Changing a nanobody against D-alanyl-D-alanine dipeptidase

The target is D-alanyl-D-alanine dipeptidase from Actinomycetes: MRLVDVRRDSRLLVDERKWQDSAGAFANLRKGVLDRLFKAQTLLPEGMRLLFVEGYRPPSLQRHYFDEYAHQLRTDHPDWSLEQVRSAASRYVSPPEIAPHSAGAAVDLTLADADGRELDMGTRMNATPEESADACYTQADNISGGARSHRDILSTALTTAGLVNYPTEWWHWSYGDRYWALMTGAETAHYGPRELD

The starting binder is a nanobody, numbered sequentially along its chain: QVQLQESGGGLVQPGGSLRLSCAASGSTFGIFFMGWYRQVPGKERELVATIISDGSTYFADSARGRFTISRGNAKNTVYLQMNNLKPEDTAVYYCWSADLLTTTGRTWGQGTQVTVSS

Modelled complex:
């Protein structure tokens, strides 16, 4: 049930460029999820590697992101009930009670070449539908053929390793959380949101 | 509250086809997952197929390749197209739904019987 720091294993490339957190919360992950990433990496074409960007997200940070987006929706839809706002917001930003990142079960991933350079995936990670004309959706067709191929490579490897994708975010994959269980028909989730030890 | 109503079950010969429908009513704007489970008497319910709000699908191994799942234009109706039916597909088929917010799981329909027999 404990989280592991993925930076302690050199088999996985980790992008540390945007994180100034001395505790390294972003680099933590459930061991069962990490083992599946290693499996997925063995399925990539020679010369490609997974690039890990974010795993664990503290519930307080997740709450901040959720509240920020929900506030924007209330501004844009002043006639919606709080329930409608919460439901619509959760389609894009999970509330902390069910957030796969806060369970240590989700990863934001991209692909890199043998030199560690990011491959073209069609959008930056965390691109919004508005800024990308929906190109952030995993199955988008308004991206280059090369980006389509890279997304298909990533998706096939992660799916074979047992992860599921959140379809509005080509980079977001999870295993063992509530979303995964509902999607795949598992009886229960293996992992729930928690605080970092 | 969400209420789910299935239709389209019945008796069919092996190799035949059926199309199940499920209509959701009530507070449906929160629905993110819909799909089908089935239950053979004396056994636990098992997943058949899932469809989510963007149209992405998941199929249990027993259904993959033979069944398809789709949503209607209003997105409050889902369909299960079952082809090349086999006697082992005989079961009560339940529509289910869930939103992203609840921690307690699935809402279920009443079920519709599918019988595959000579």
């Amino acid at each position: 049930m404990r989280l592991v720091d993925v930076r302690r294993d050199s088999r996985l490339l980790v992008d540390e460029r945007k994180w100034q957190d001395s505790a390294g919360a972003f680099a933590n992950l459930r061991k069962g999820v990490l083992d599946r990433l290693f499996k997925a990496q063995t399925l990539l074409p020679e010369g490609m590697r997974l690039l890990f960007v974010e795993g664990y997200r503290p519930p307080s940070l997740q709450r901040h992101y959720f509240d920020e987006y929900a506030h924007q929706l209330r501004t844009d839809h002043p006639d919606w009930s709080l329930e409608q706002v919460r439901s619509a917001a959760s389609r894009y930003v999970s509330p902390p009670e069910i957030a796969p990142h806060s369970a240590g079960a989700a990863v934001d991933l991209t692909l890199a070449d043998a030199d560690g350079r990011e491959l073209d995936m069609g959008t930056r990670m965390n691109a919004t539908p508005e800024e990308s004309a929906d190109a952030c959706y995993t199955q988008a067709d308004n991206i280059s053929g090369g980006a389509r191929s890279h997304r298909d490579i990533l998706s096939t490897a992660l799916t074979t390793a047992g992860l599921v994708n959140y379809p509005t975010e080509w980079w977001h994959w999870s295993y063992g959380d509530r979303y995964w269980a509902l999607m795949t028909g598992a009886e229960t989730a293996h992992y729930g949101p928690r605080e970092l030890d | 509250q969400v209420q789910l109503q299935e239709s389209g079950g019945g008796l069919v010969q092996p190799g035949g086809s059926l199309r199940l429908s499920c209509a959701a009513s009530g507070s449906t704007f929160g629905i993110f997952f819909m799909g089908w489970y089935r239950q053979v008497p004396g056994k636990e319910r098992e997943l058949v197929a899932t469809i989510i709000s963007d149209g992405s699908t998941y199929f249990a191994d027993s259904a993959r390749g033979r069944f398809t799942i789709s949503r209607g234009n209003a997105k409050n109706t889902v369909y299960l197209q079952m082809n090349n039916l086999k006697p082992e597909d005989t079961a009560v088929y339940y529509c289910w739904s869930a939103d992203l917010l609840t921690t307690t799981g699935r809402t279920w329909g009443q079920g519709t019987q599918v019988t595959v027999s000579s």

All structures and effects on binding described here come from computation rather than laboratory measurement.

Would Ile31Tyr/Phe33Met/Tyr58Leu disrupt binding? Yes, predicted binding collapses, and the binder cannot be placed reliably. Originally, its Ile31 makes a backbone hydrogen bond to target Arg91, its Phe33 rests on target Tyr179, Leu182 and Met183, and its Tyr58 covers target Met183 and Thr184. Removing both rings from this largely hydrophobic patch may be responsible.

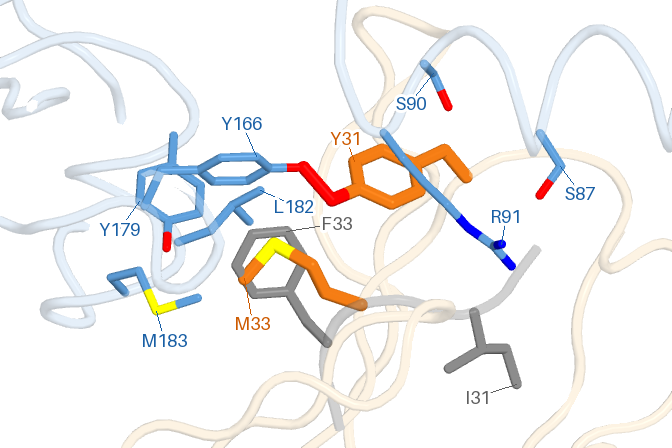
Phe33Met and Ile31Tyr near target Arg91, Tyr179 and Met183, with old side chains gray, new ones orange and target residues blue. In every panel, a dashed line is a polar contact in that particular model; some don't hold up in repeat predictions, and the text doesn't count them.

Is Gly30Ser/Ile52Thr/Ser53Asp worse at binding than the starting design? No, it is predicted to be better, and becomes the incumbent. Where binder Ser53 only grazes target Arg91, the negatively charged Asp53 forms a salt bridge, a plausible source of the gain. The smaller Thr52 keeps target Met183 but releases Pro167, while binder Ser30 stays peripheral.

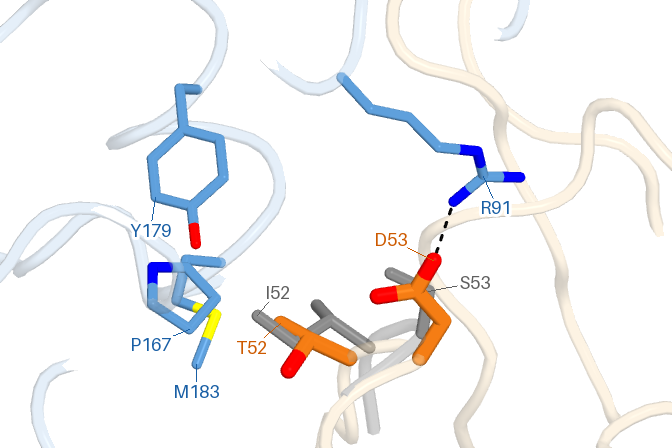
Ile52Thr and Ser53Asp near target Arg91, Pro167 and Met183.

Is complex formation favored or disfavored by Ile31Tyr/Phe33Ile/Leu100Gln? Disfavored, in the prediction. The new Tyr31 hydrogen-bonds to target Arg91, but Ile33 loses target Tyr179. Polar Gln100 gives up leucine's packing against target Arg91, Tyr166 and Tyr179, and its backbone hydrogen bond to Arg178. These losses seem to outweigh the gains.

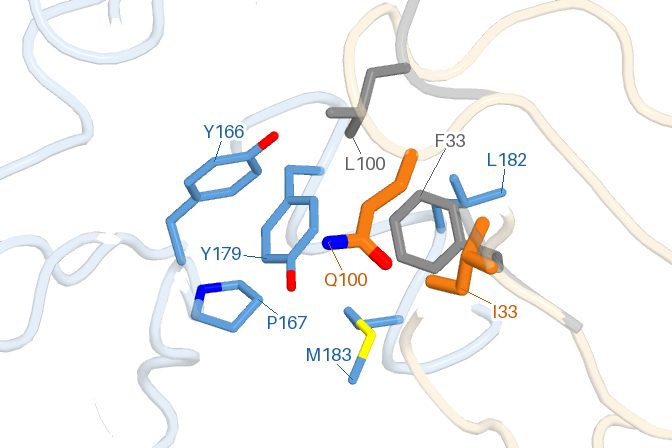
Leu100Gln and Phe33Ile near target Tyr166, Tyr179 and Leu182, with the old binder overlaid on the new pose.

What would you expect from Ser30Asn/Leu100Ser/Arg106Leu? Expect much weaker binding, with no dependable placement. Serine is probably too small to replace binder Leu100 against the target's tyrosines, and leucine's side chain cannot reproduce the hydrogen bond from binder Arg106 to the backbone of target Ala181.

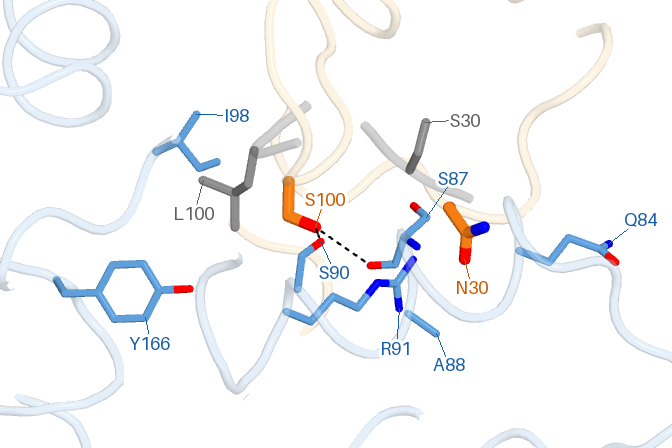
Leu100Ser and Ser30Asn near target Ser87, Arg91 and Tyr166.

Would Phe33Leu/Asp53Asn/Gly105Phe disrupt binding? Yes, severely, as modelled. Binder Leu33 keeps the same partners, and Phe105 adds packing on target Arg178, Ala181 and Leu182. However, neutral Asn53 forfeits the salt bridge, and binder Leu100 loses its backbone bond to target Arg178. The added surface apparently cannot compensate.

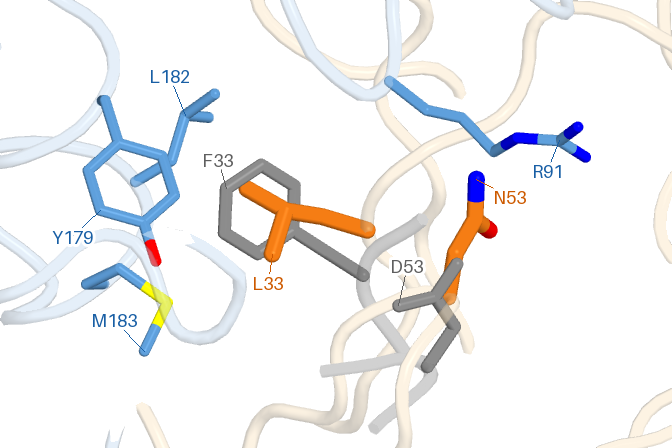
Phe33Leu and Asp53Asn near target Arg91, Tyr179 and Leu182.

Is the Asp54Asn/Asp99Tyr/Leu100Glu mutant worse at binding than the incumbent? Yes, it is predicted to be worse. Binder Asn54 lets go of target Tyr137, while Tyr99 preserves the backbone bond to target Arg178. The new Glu100 hydrogen-bonds to target Tyr166 but no longer lies against Arg91 or Tyr179, suggesting that a charge suits this spot less than leucine does.

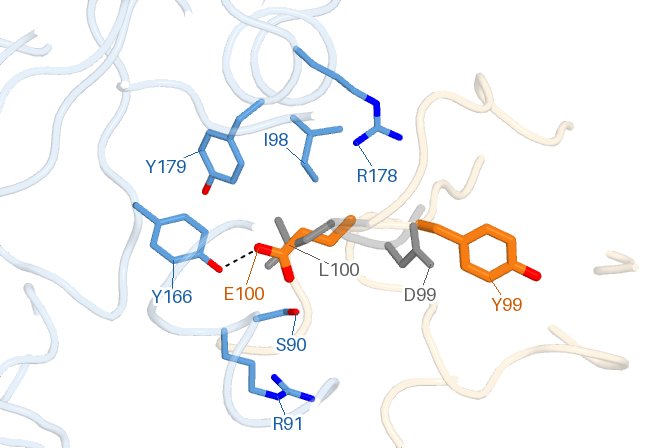
Leu100Glu and Asp99Tyr near target Tyr166, Arg178 and Tyr179.

Does Trp96Met/Ala98Leu/Leu100Trp favor or disfavor complex formation? It is strongly disfavored, with no convincing complex predicted. In the incumbent, Trp96 and Ala98 both touch target Leu182. Shrinking one while enlarging the other and position 100 may spoil the fit of CDR3, the third binding loop.

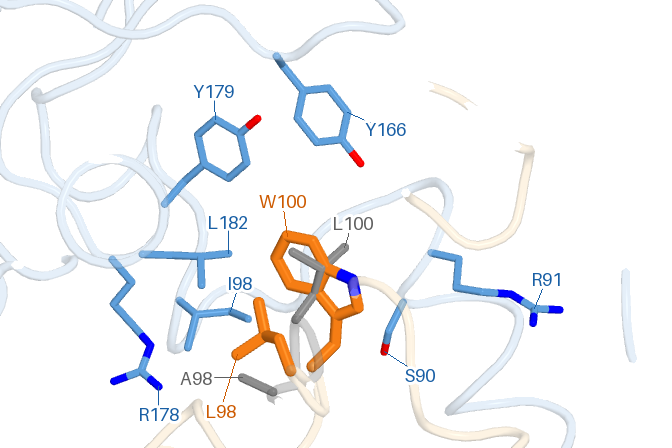
Leu100Trp and Ala98Leu near target Tyr166, Tyr179 and Leu182.

What should happen with Ile31Tyr/Phe32Leu/Thr57Tyr? Expect far weaker binding. Binder Phe32 sits against target Tyr166, Pro167 and Tyr179, whereas Leu32 finds no lasting partner, and binder Phe29 also slips off target Glu83 and Ser87. Both new tyrosines merely skim the target, so the missing ring at 32 is the likeliest cause.

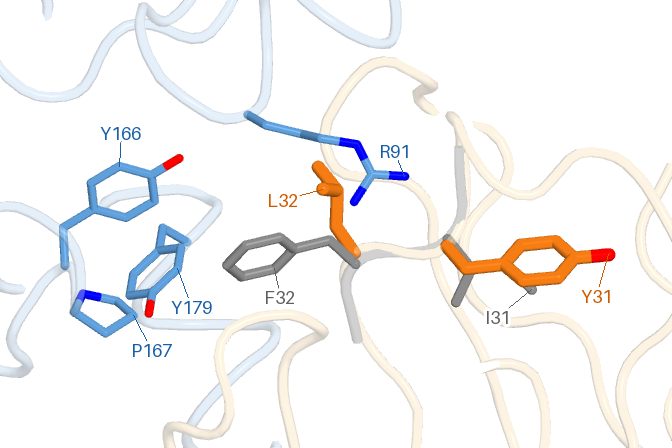
Phe32Leu and Ile31Tyr near target Arg91, Tyr166 and Tyr179.

Would Thr52Ile/Tyr58Thr/Ala98Gln disrupt binding? Yes, the predicted loss is large. Binder Ile52 regains target Pro167, and Gln98 still meets target Leu182. But Thr58 cannot cover target Met183 and Thr184 as tyrosine does, and binder Thr50 loses its hydrogen bond to the Met183 backbone. The ring at 58 may support this whole side of the interface.

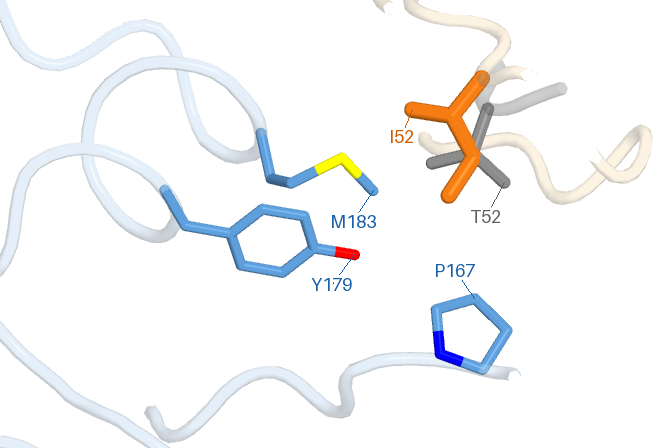
Thr52Ile near target Pro167, Tyr179 and Met183.

Is Phe33Tyr/Asp54Glu/Leu100Phe worse at binding than the incumbent? Yes, far worse in the prediction. Binder Tyr33 retains its neighbors, Glu54 trades target Tyr137 for Thr168, and binder Phe100 shifts from target Arg91 and Tyr179 toward Ser90 and Ile98. Binder Ala98 also loses target Leu182, but the contacts do not readily explain so large a drop.

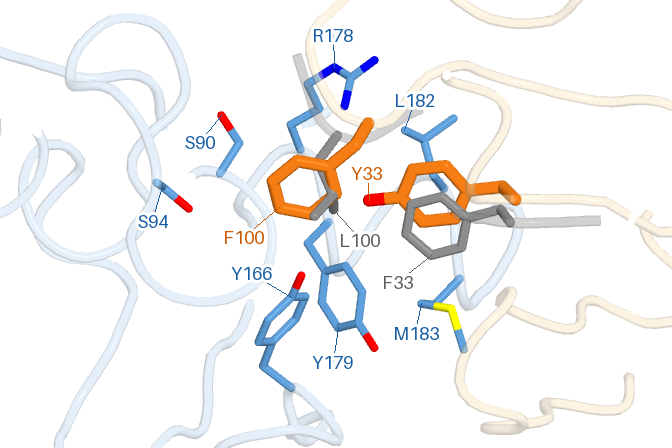
Leu100Phe and Phe33Tyr near target Ser90, Tyr166 and Tyr179.

Is complex formation favored or disfavored by Asp99Ser/Leu101Tyr/Thr104Ser? It is predicted to be favored, and this mutant becomes the incumbent. Binder Tyr101 gives up leucine's contacts with target Ser90 and Pro95, but adds a hydrogen bond to Glu83 and a backbone bond to Arg86. A ring with a hydroxyl plausibly suits this polar helix. Backbone bonds to target Arg178 also rearrange: binder Ser99 keeps one, Ser104 gains one and Leu100 loses its own.

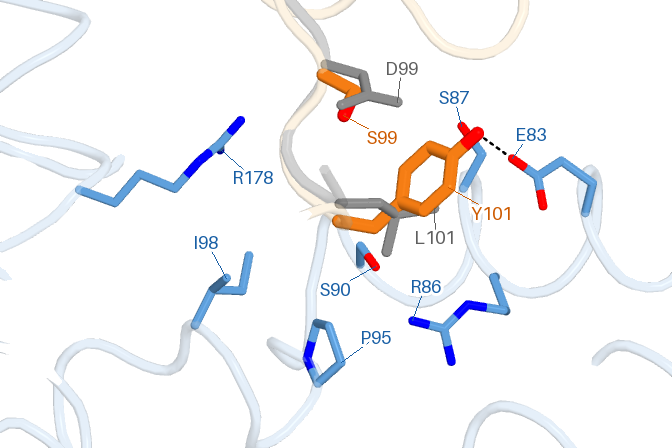
Leu101Tyr and Asp99Ser near target Glu83, Arg86 and Arg178.

What would you expect from Thr50Ser/Tyr58Phe/Ser104Asn? Expect roughly unchanged binding, so the incumbent stays. Binder Ser50 still bonds to the backbone of target Met183, Phe58 still covers target Met183 and Thr184, and Asn104 keeps the backbone bond to target Arg178. The hydroxyl at 58 appears dispensable.

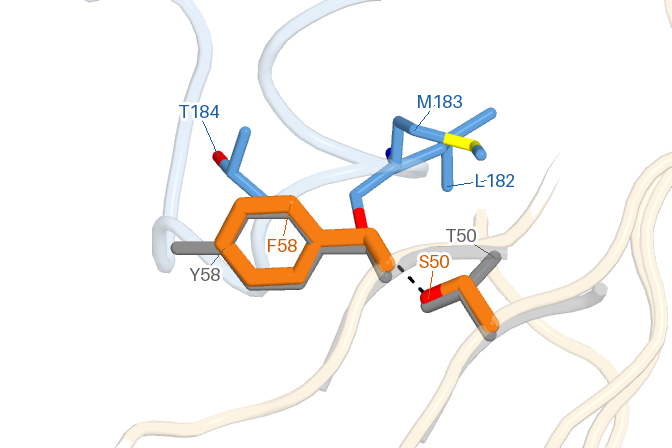
Thr50Ser and Tyr58Phe near target Leu182, Met183 and Thr184.

Would Phe32Tyr/Asp54Phe/Ser104Trp disrupt binding? No, it enhances predicted binding, and all three changes are carried forward. Binder Asp54 rests only on target Pro167, whereas Phe54 also reaches target Arg91, Tyr92, Tyr137 and Thr168. Binder Tyr32 exchanges target Pro167 for Arg91 and gains a hydrogen bond to Tyr179. Since Trp104 simply retains the binder's backbone bond, the other two changes probably contribute more.

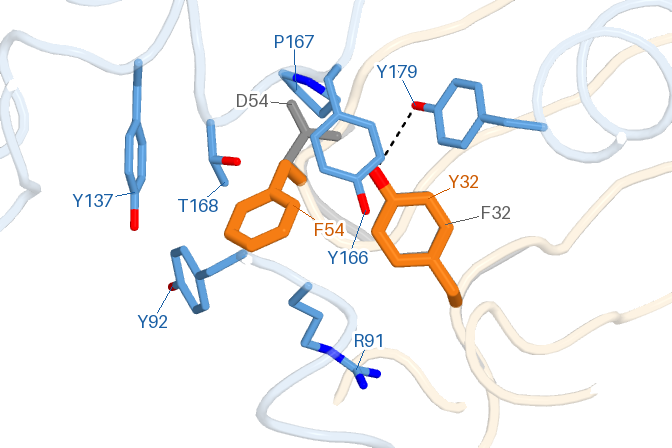
Asp54Phe and Phe32Tyr near target Arg91, Tyr92, Tyr137 and Tyr179.

Is Ser30Asn/Asp53Ser/Phe54Val worse at binding than the incumbent? Yes, computed binding is weaker. Binder Ser53 drops the salt bridge to target Arg91, and the smaller Val54 reaches only target Pro167. Both losses probably matter. Binder Asn30 remains marginal, although its neighbor Phe29 detaches from target Gln84 and Ser87.

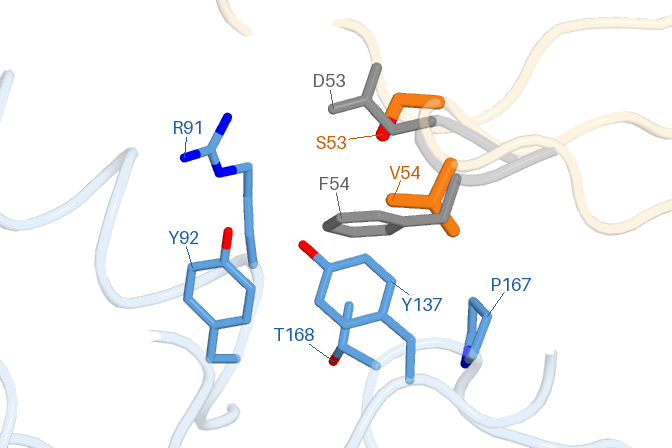
Phe54Val and Asp53Ser near target Arg91, Tyr137 and Pro167.

Does Tyr32Lys/Ser56Thr/Tyr58Phe favor or disfavor complex formation? The prediction strongly disfavors it. Binder Lys32 loses tyrosine's packing and its hydrogen bond to target Tyr179, and brings a positive charge near target Arg91, whose backbone bond with binder Ile31 disappears. Binder Thr56 settles against target Met183, and Phe58, tolerated earlier, keeps its contacts, which points toward the lysine.

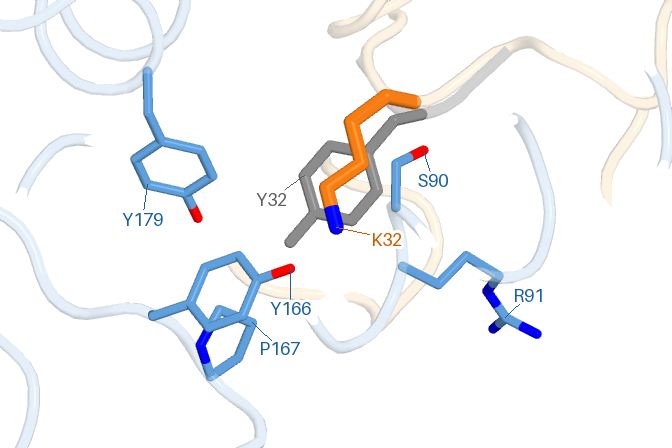
Tyr32Lys near target Arg91, Tyr166 and Tyr179.

The best design overall carries Gly30Ser/Phe32Tyr/Ile52Thr/Ser53Asp/Asp54Phe/Asp99Ser/Leu101Tyr/Thr104Trp. Its interface is modelled confidently, and it is predicted to bind far better than the start.

Its sequence is: QVQLQESGGGLVQPGGSLRLSCAASGSTFSIYFMGWYRQVPGKERELVATITDFGSTYFADSARGRFTISRGNAKNTVYLQMNNLKPEDTAVYYCWSASLYTTWGRTWGQGTQVTVSS

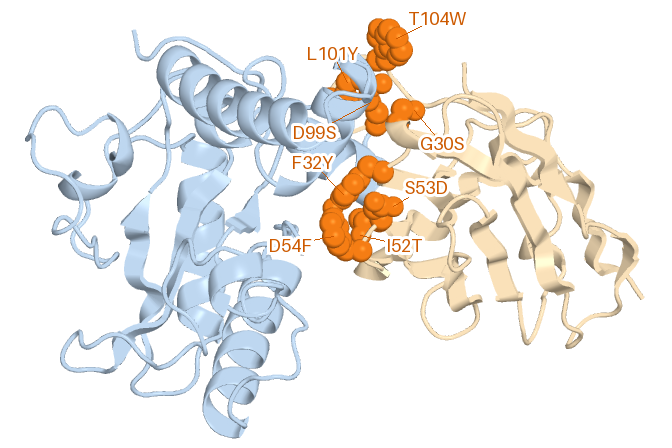
The final complex, with the target pale blue, the binder pale orange and side chains that differ from the start as orange spheres.

Because the changes come in groups, each position's preference is an inference. The predictions favor aromatic binder residues across the site: tyrosine at 32 against target Tyr179, phenylalanine at 33 against target Leu182 and Met183, phenylalanine at 54 beside target Tyr92 and Tyr137, and either ring at 58 over target Met183 and Thr184. They also favor aspartate at 53 for target Arg91, leucine at 100 against target Tyr166 and Tyr179, and tyrosine at 101 along target Arg86 and Ser87.

The favored designs keep binder Trp96, Ala98 and Arg106 around target Leu182, and a small hydroxyl-bearing residue at 50. Binder positions 99 and 104 hold target Arg178 through the backbone and appear more tolerant. The predictions argue against removing the rings at 32, 33, 54 or 58, neutralizing 53, or making 100 polar, charged or bulkier.